Interviewer: The target is a Clostridium transcriptional regulator with an XRE-family HTH domain: MRSNLVFARGEKSQQDVARDIGISQKTLSALERGYRNPSIDLMKKIQSYYQVSMITLFEDIFAF

The starting binder is a nanobody, numbered sequentially along its chain: QVQLVESGGGMVQPGGSLRLSCAASGFKISDSFSSWVRRAPGKGPEWVSVIFGDSDLTSYADSVEGRFTISRDNAKNTLYLQMNSLKPEDTALYYCARLKWGPGRLTADYWGQGTQVTVSS

Computed backbone of the complex, before any changes:
């Protein structure tokens, strides 16, 4: 579970956010649950959308 | 062949500023992802900032957002970290790193020996 990614979405629906970002709701759900990893370009897009650093949103990808 | 050499660390009082430099050799900074990583006393490594080689897009840890600025000079093949409004919790050994995208992870494949930053009264 990518808790910071879920928190950044807050009260917005997965469907609305996925539409705004240009991915499917199923893909956003898989990203939030940690079942799928984003491309670098998708991380950039999500960072811009939420105005939250990708380092924070995707802590597991930036883990040591 | 590949080398990263950090410099510019030192002792500074809270609220102060420092500018770190990272001279790269054996590769072009413009062709890779670059980052600053820090290791505070008794703690594991922490990503501070990332800059992408193909753009000016940057990313920062929440703890440094608004205070630190990563940049590069491609002609000098050098990465910089401007650190403003320094706090005692910024005390750490600071490394620059070359990043590589792996299977679902961003990893540092090369980094230097680090430069010490100490923020204390």
């Amino acid at each position: 579970m990518r808790s910071n990614l879920v928190f950044a979405r807050g009260e917005k629906s997965q469907q609305d956010v996925a539409r705004d970002i240009g991915i499917s709701q199923k893909t956003l759900s898989a990203l939030e649950r940690g079942y799928r990893n984003p491309s670098i370009d998708l991380m950039k897009k999500i960072q811009s959308y939420y105005q939250v650093s990708m380092i924070t949103l995707f802590e597991d990808i930036f883990a040591f | 062949q590949v080398q990263l050499v950090e410099s510019g660390g030192g002792m500074v009082q809270p609220g102060g500023s420092l500018r770190l430099s990272c001279a790269a050799s054996g590769f072009k900074i413009s062709d890779s992802f670059s980052s600053w990583v820090r290791r505070a006393p008794g703690k594991g490594p922490e990503w501070v900032s990332v800059i992408f080689g193909d753009s000016d897009l940057t990313s920062y840890a929440d703890s440094v957002e608004g205070r630190f600025t990563i940049s590069r000079d491609n002609a000098k093949n050098t990465l910089y970290l401007q650190m403003n409004s320094l706090k005692p919790e910024d005390t750490a050994l600071y490394y620059c790193a070359r990043l590589k995208w792996g299977p679902g992870r961003l990893t540092a494949d090369y980094w230097g020996q680090g430069t010490q930053v100490t923020v204390s009264s």

How does it sit?

Designer: Every structure and binding effect here is computed, and none is an experimental finding. Binder Phe33, Phe52 and Trp101, one from each CDR loop, gather around the target's helical Ile40. CDR2 also hydrogen-bonds to target Gln47, Ser53 and Met54, while framework Val37, Pro45, Trp47 and Trp111 surround target Phe64. This design is our first template.

Interviewer: Binder Phe52 touches target Ile40, Lys44 and Met54; binder Trp101 touches target Ile40, Met43 and Ile61. Would p.Phe52Leu with p.Trp101Leu disrupt binding?

Designer: Yes, predicted binding weakens, and no reliable pose emerges. Two leucines may cover this hydrophobic patch less fully than the rings.

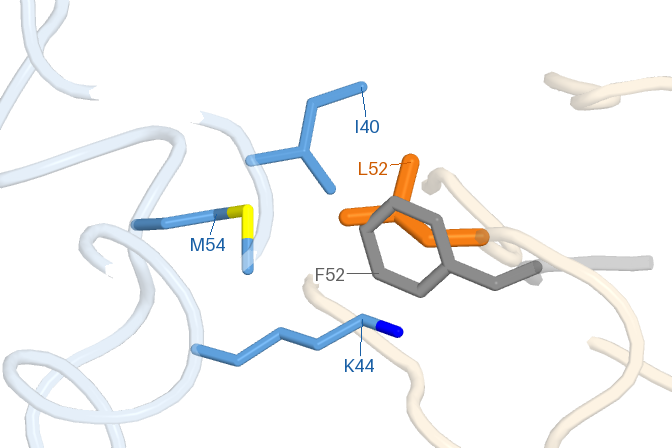
The p.Phe52Leu site, old side chain gray and new orange, with target Ile40, Lys44 and Met54 in blue. Here and below, any dashes link polar atoms that lie close in one sampled model; the text follows the consensus of the predictions, so the two can differ.

Interviewer: Binder Ser59 hydrogen-bonds to target Gln47, Ser53 and the Met54 backbone. My budget covers only improvements. Does p.Ser59Gly qualify, with p.Phe33Tyr and p.Phe52Gln at target Ile40?

Designer: It doesn't; modelled binding goes down. The pose is uncertain, but polar glutamine may suit that patch poorly.

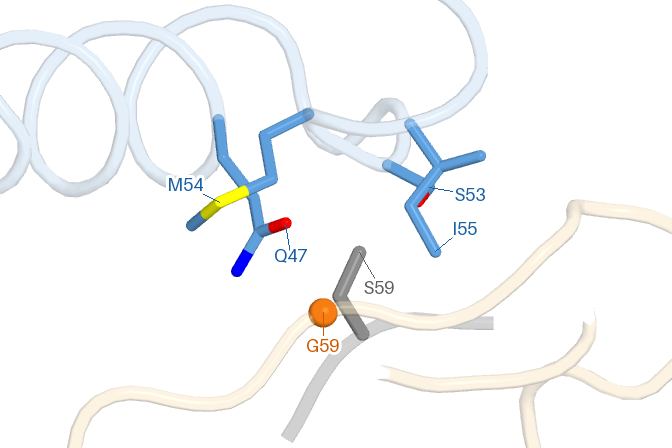
The p.Ser59Gly site with target Gln47, Ser53, Met54 and Ile55.

Interviewer: Binder Val50 touches target Ile55 and Phe62, and binder Ser59 shares that isoleucine. Is p.Val50Asn with p.Ser59Val harmful or helpful?

Designer: Harmful, by prediction, with no dependable placement. Burying asparagine against nonpolar groups could contribute.

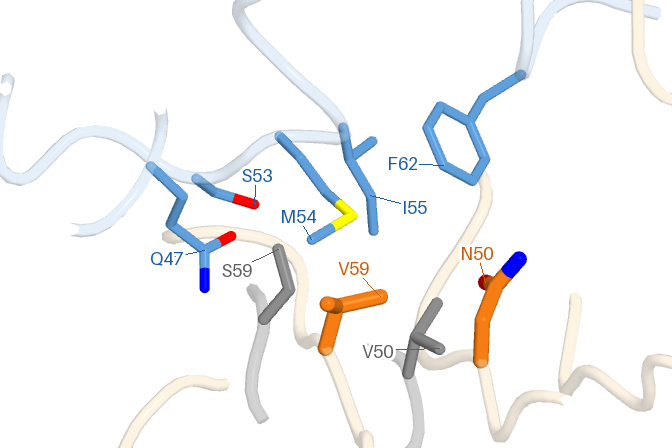
Substitutions p.Ser59Val and p.Val50Asn with target Gln47, Ser53, Met54, Ile55 and Phe62.

Interviewer: Binder Leu57 rests on target Lys44. Is p.Leu57Tyr, with p.Ser59His at the hydrogen-bonding serine, likely to make it stickier?

Designer: No, it is predicted to be less sticky. The pose is unresolved; two larger rings might crowd the interface.

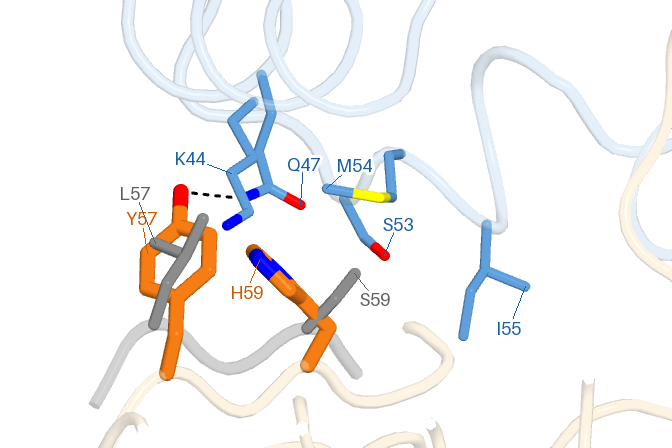
Substitutions p.Ser59His and p.Leu57Tyr with target Lys44, Gln47, Ser53, Met54 and Ile55.

Interviewer: Binder Thr58's backbone bonds to target Gln47; binder Gly104 grazes target Asn37 and Ile61. Does p.Thr58Ile with p.Gly104Ile bind more tightly or loosely?

Designer: Neither; computed binding is similar, so the template stays. The backbone bond survives and binder Ile104 adds one to target Asn37, perhaps offsetting losses such as binder Asp54's salt bridge to target Lys44.

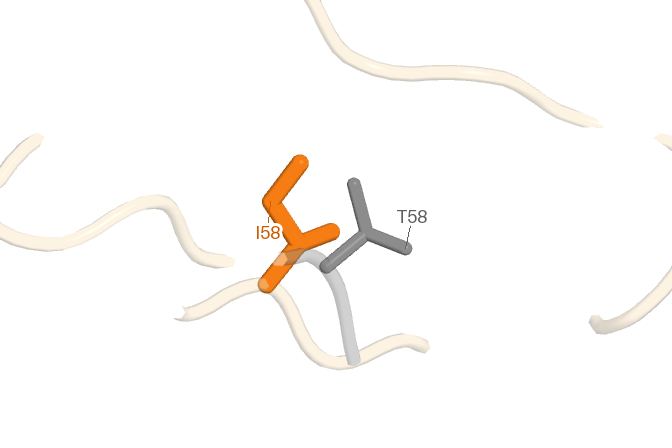
The p.Thr58Ile site, with no target residue close enough to draw.

Interviewer: Binder Lys28 and Ser30 make no lasting contact. Briefly, what is the expected effect of p.Lys28Thr with p.Ser30Lys?

Designer: Essentially none is expected. Neither replacement engages the target, though binder Ser59 loses its bond to target Met54.

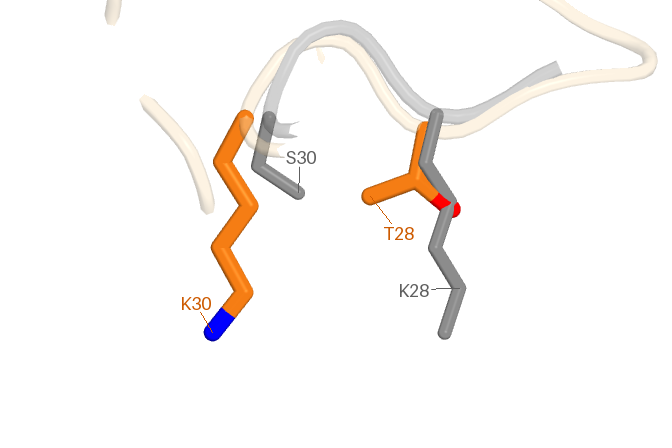
Substitutions p.Lys28Thr and p.Ser30Lys, with no target residue nearby.

Interviewer: Binder Ile29 lacks steady contact, while Leu57 meets target Lys44. Would p.Ile29Phe with p.Leu57Ile disrupt binding?

Designer: No, predicted binding improves greatly, and this mutant becomes the template. Binder Ile57 touches target Ile40 and Lys44, and binder Phe52 reaches target Phe62, although the salt bridge goes. Better hydrophobic packing may explain it, but binder Phe29, still without contact, could help by shaping CDR1.

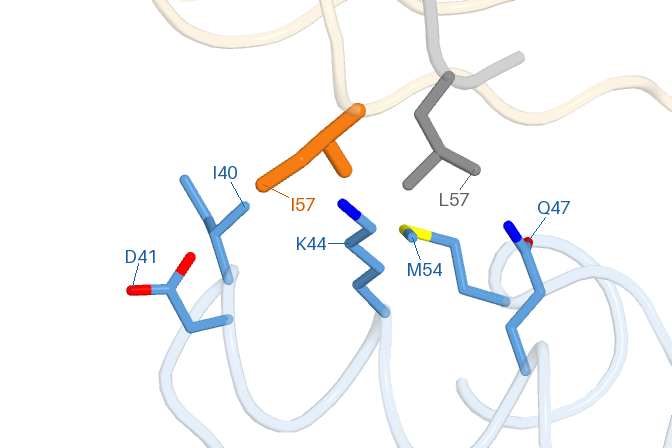
The p.Leu57Ile site with target Ile40, Asp41, Lys44, Gln47 and Met54.

Interviewer: Binder Leu106 lies against target Ile61 and Phe62, and binder Ser59 against target Met54 and Ile55. Does p.Ser59Ile with p.Leu106Arg qualify as an improvement?

Designer: It doesn't; computed binding falls sharply, without a trustworthy pose. Charge on a hydrophobic patch and bulk at position 59 are both suspects.

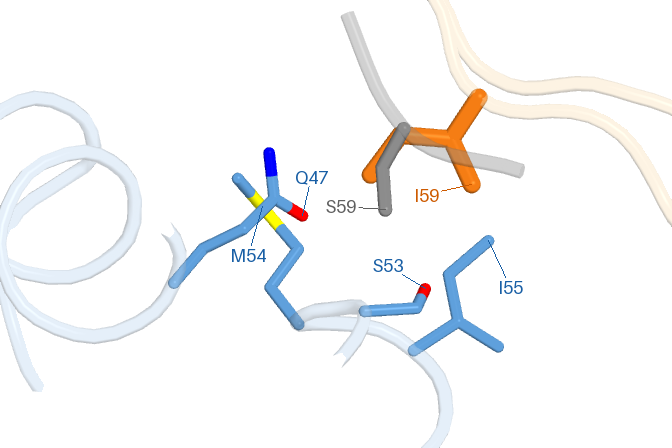
The p.Ser59Ile site with target Gln47, Ser53, Met54 and Ile55.

Interviewer: Binder Arg105 touches target Ile61 and Ala63 and bonds to the target backbone at Ala63 and Phe64; binder Thr107 and Ala108 lack steady contacts. Are p.Arg105Leu, p.Thr107Ile and p.Ala108Pro together harmful or helpful?

Designer: Helpful, by prediction, and all three enter the template. Binder Leu105 keeps only target Ile61, binder Pro108 meets target Phe64, and binder Ile107 stays clear. Binder Gly104 gains a backbone bond to target Asn37, and binder Ile57 reaches target Asp41. Added packing and a stiffer loop may outweigh the lost bonds.

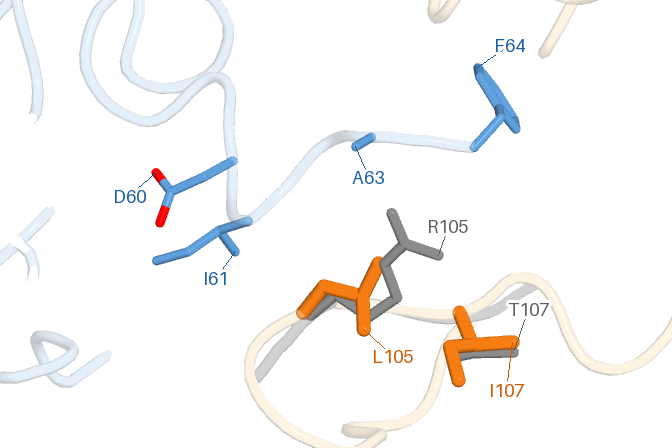
Substitutions p.Arg105Leu and p.Thr107Ile with target Asp60, Ile61, Ala63 and Phe64.

Interviewer: Are p.Gly53Ala, p.Ser55Thr and p.Gly102Asp, all at positions without steady contact, likely to make it stickier?

Designer: No, far less sticky in the model. Binder Thr55 brushes target Lys44, while binder Ile57 loses target Ile40 and Asp41. Replacing glycines may distort the loops.

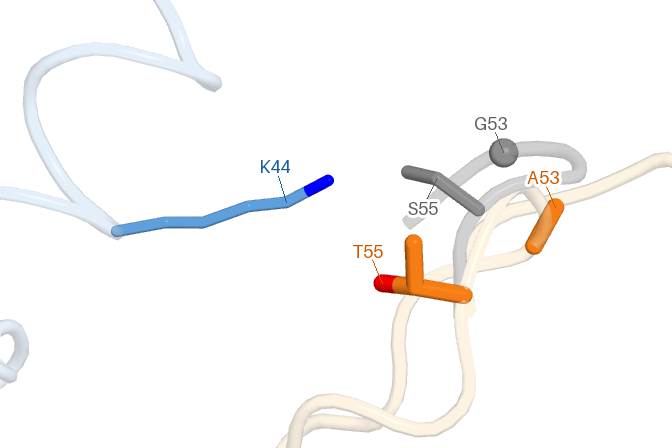
Substitutions p.Ser55Thr and p.Gly53Ala with target Lys44.

Interviewer: Binder Ser34 and Asp56 also lack steady contacts. Does p.Ser34Met with p.Asp56Gly bind more tightly or loosely?

Designer: Much more loosely, as predicted. Only binder Ile57's contact with target Asp41 disappears, which doesn't explain so large a drop.

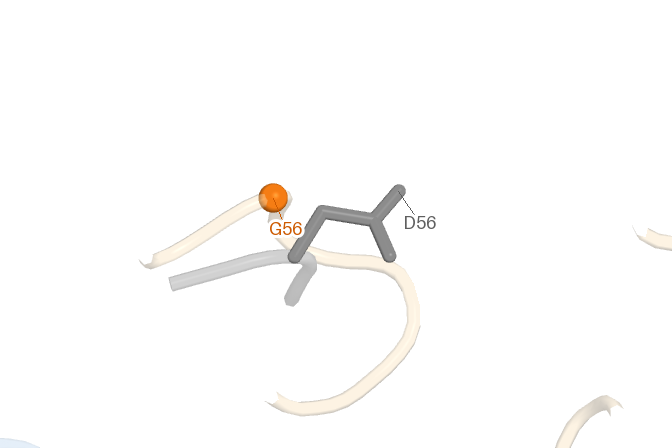
The p.Asp56Gly site, with no target residue nearby.

Interviewer: Binder Ser59 bonds to target Gln47, Ser53 and Met54, and binder Gly104 to target Asn37. What is the expected effect of p.Ser59Arg with p.Gly104Ser?

Designer: Binding is expected to diminish greatly. No convincing pose forms; arginine may be too large for the serine's site.

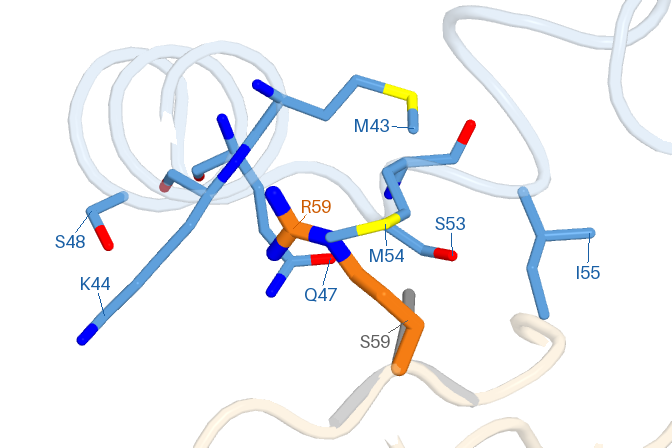
The p.Ser59Arg mutant laid onto the template's pose, with target residues including Gln47, Ser53, Met54 and Ile55.

Interviewer: Binder Val50, Thr58 and Gly104 contact target Phe62, Gln47 and Asn37, respectively. Would p.Val50Ile, p.Thr58Met and p.Gly104Trp disrupt binding?

Designer: Yes, severely in the model. Yet those contacts persist, binder Ile50 adds target Ile55, and binder Trp104 adds target Gly34 and Asp60. The contacts don't account for the decline.

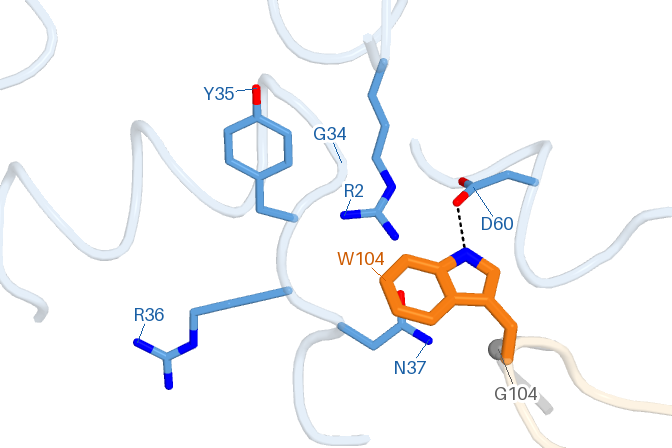
The p.Gly104Trp site with target residues including Gly34, Asn37 and Asp60.

Interviewer: Binder Phe33 covers target Ile40; binder Gly53 has no steady partner. Does p.Phe33Asp with p.Gly53Ala merit my budget?

Designer: It doesn't; predicted binding goes down. Binder Asp33 and Ile57 both lose target Ile40, and binder Asp54 nears target Asp41, suggesting poorer packing plus charge repulsion.

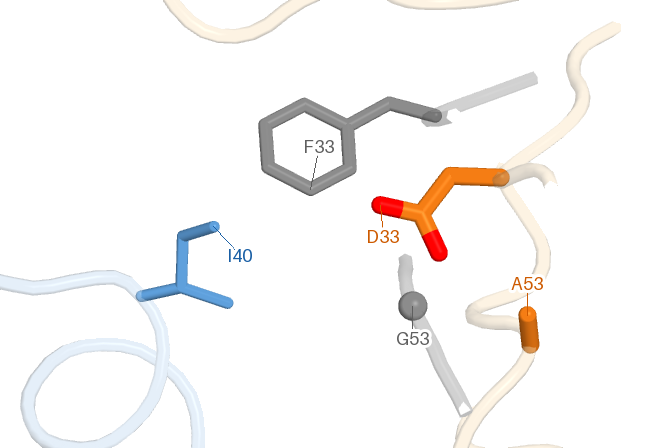
Substitutions p.Phe33Asp and p.Gly53Ala with target Ile40.

Interviewer: Binder Ile57 touches target Ile40, Asp41 and Lys44; binder Gly104 meets target Asn37, and binder Leu106 target Ile61 and Phe62. Are p.Ile57Phe, p.Gly104Phe and p.Leu106Phe harmful or helpful?

Designer: Very harmful, by prediction. Binder Phe57 shifts to target Lys44, Gln47 and Met54, while binder Phe106 reaches target Ile40 and Met43. The rings may upset a fit that suits branched side chains.

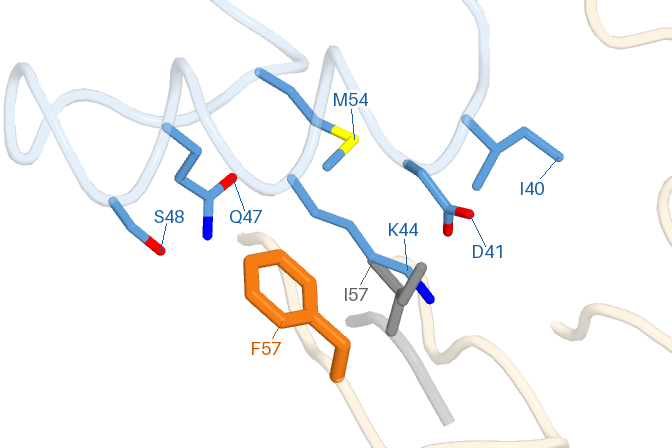
The p.Ile57Phe site with target Ile40, Asp41, Lys44, Gln47, Ser48 and Met54.

Interviewer: Is p.Ser59Asn with p.Gly104Arg, at residues bonded to target Gln47 and Asn37 respectively, likely to make it stickier?

Designer: No, predicted binding is far weaker, with no settled pose. Even polar asparagine may be too big at position 59.

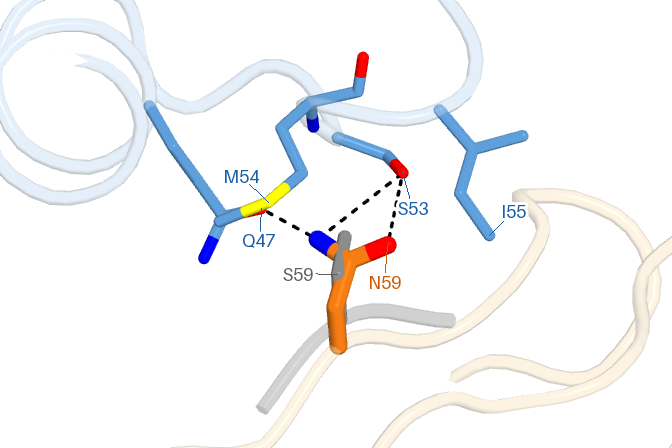
The p.Ser59Asn site with target Gln47, Ser53, Met54 and Ile55.

Interviewer: Binder Phe52 spans target Ile40 and Phe62. Does p.Phe52Leu, with p.Thr58Ser and p.Gly104Arg at the backbone-bonded positions, bind more tightly or loosely?

Designer: More loosely, in the model. Both backbone bonds remain, but binder Leu52 reaches only target Ile40, so lost aromatic packing may contribute.

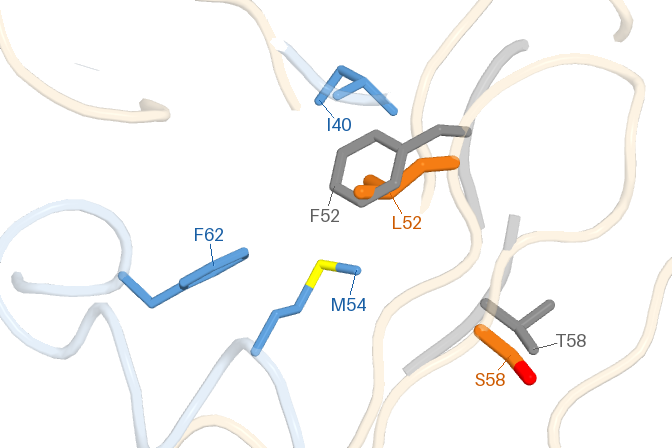
Substitutions p.Phe52Leu and p.Thr58Ser with target Ile40, Met54 and Phe62.

Interviewer: What effect is expected from p.Phe33His, against target Ile40, with p.Ser59Ala at the hydrogen-bonding serine?

Designer: About none is expected, so the template stays. Binder His33 only skims target Ile40; binder Ala59 loses the hydrogen bonds but still nestles against target Met54 and Ile55. Small size apparently matters more there than the hydroxyl.

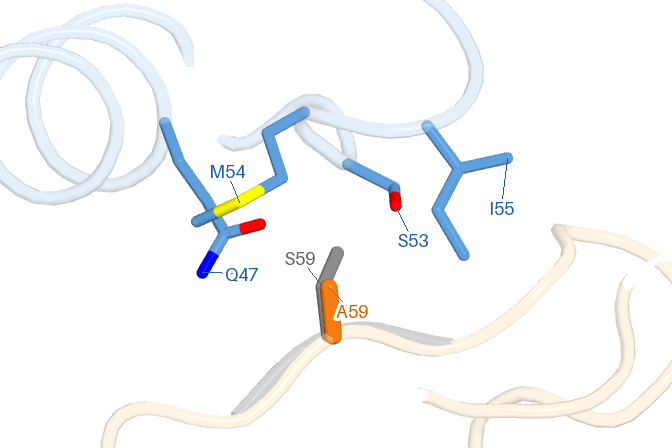
The p.Ser59Ala site with target Gln47, Ser53, Met54 and Ile55.

Interviewer: Binder Phe33, Thr58 and Leu105 contact target Ile40, Gln47 and Ile61, respectively. Would p.Phe33Thr, p.Thr58Ser and p.Leu105Phe disrupt binding?

Designer: Yes, modelled binding drops steeply. Binder Phe105 keeps its partner, but Thr33 loses contact and Ser58 nearly does, which may together explain it.

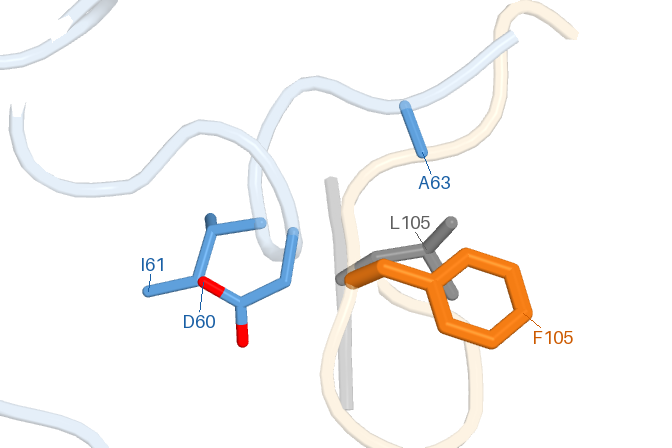
The p.Leu105Phe site with target Asp60, Ile61 and Ala63.

Interviewer: Which design comes out best?

Designer: The template carrying p.Ile29Phe, p.Leu57Ile, p.Arg105Leu, p.Thr107Ile and p.Ala108Pro. It is predicted to bind far better than the start, with moderate confidence in its interface.

Its sequence is: QVQLVESGGGMVQPGGSLRLSCAASGFKFSDSFSSWVRRAPGKGPEWVSVIFGDSDITSYADSVEGRFTISRDNAKNTLYLQMNSLKPEDTALYYCARLKWGPGLLIPDYWGQGTQVTVSS

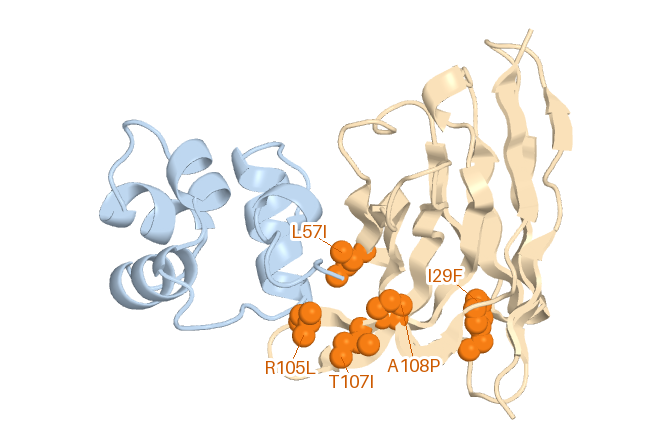
The final complex, target pale blue and binder pale orange, with substituted side chains as orange spheres.

Interviewer: What does this target want from a binder?

Designer: The predictions favor well-fitted hydrophobic cover: binder Phe33, Phe52, Ile57 and Trp101 around target Ile40; binder Leu105 and Leu106 on target Ile61; and binder Trp47, Pro108 and their nonpolar framework neighbors around target Phe64. They favor a small residue, serine or alanine, at binder position 59, flanked by backbone hydrogen bonds.

They disfavor bulk at 59, smaller side chains at 52, larger rings at 57, and charge at 33 or 106, and even loop positions without contacts can be costly to change. Because every mutant combines substitutions, each single-position preference remains an inference.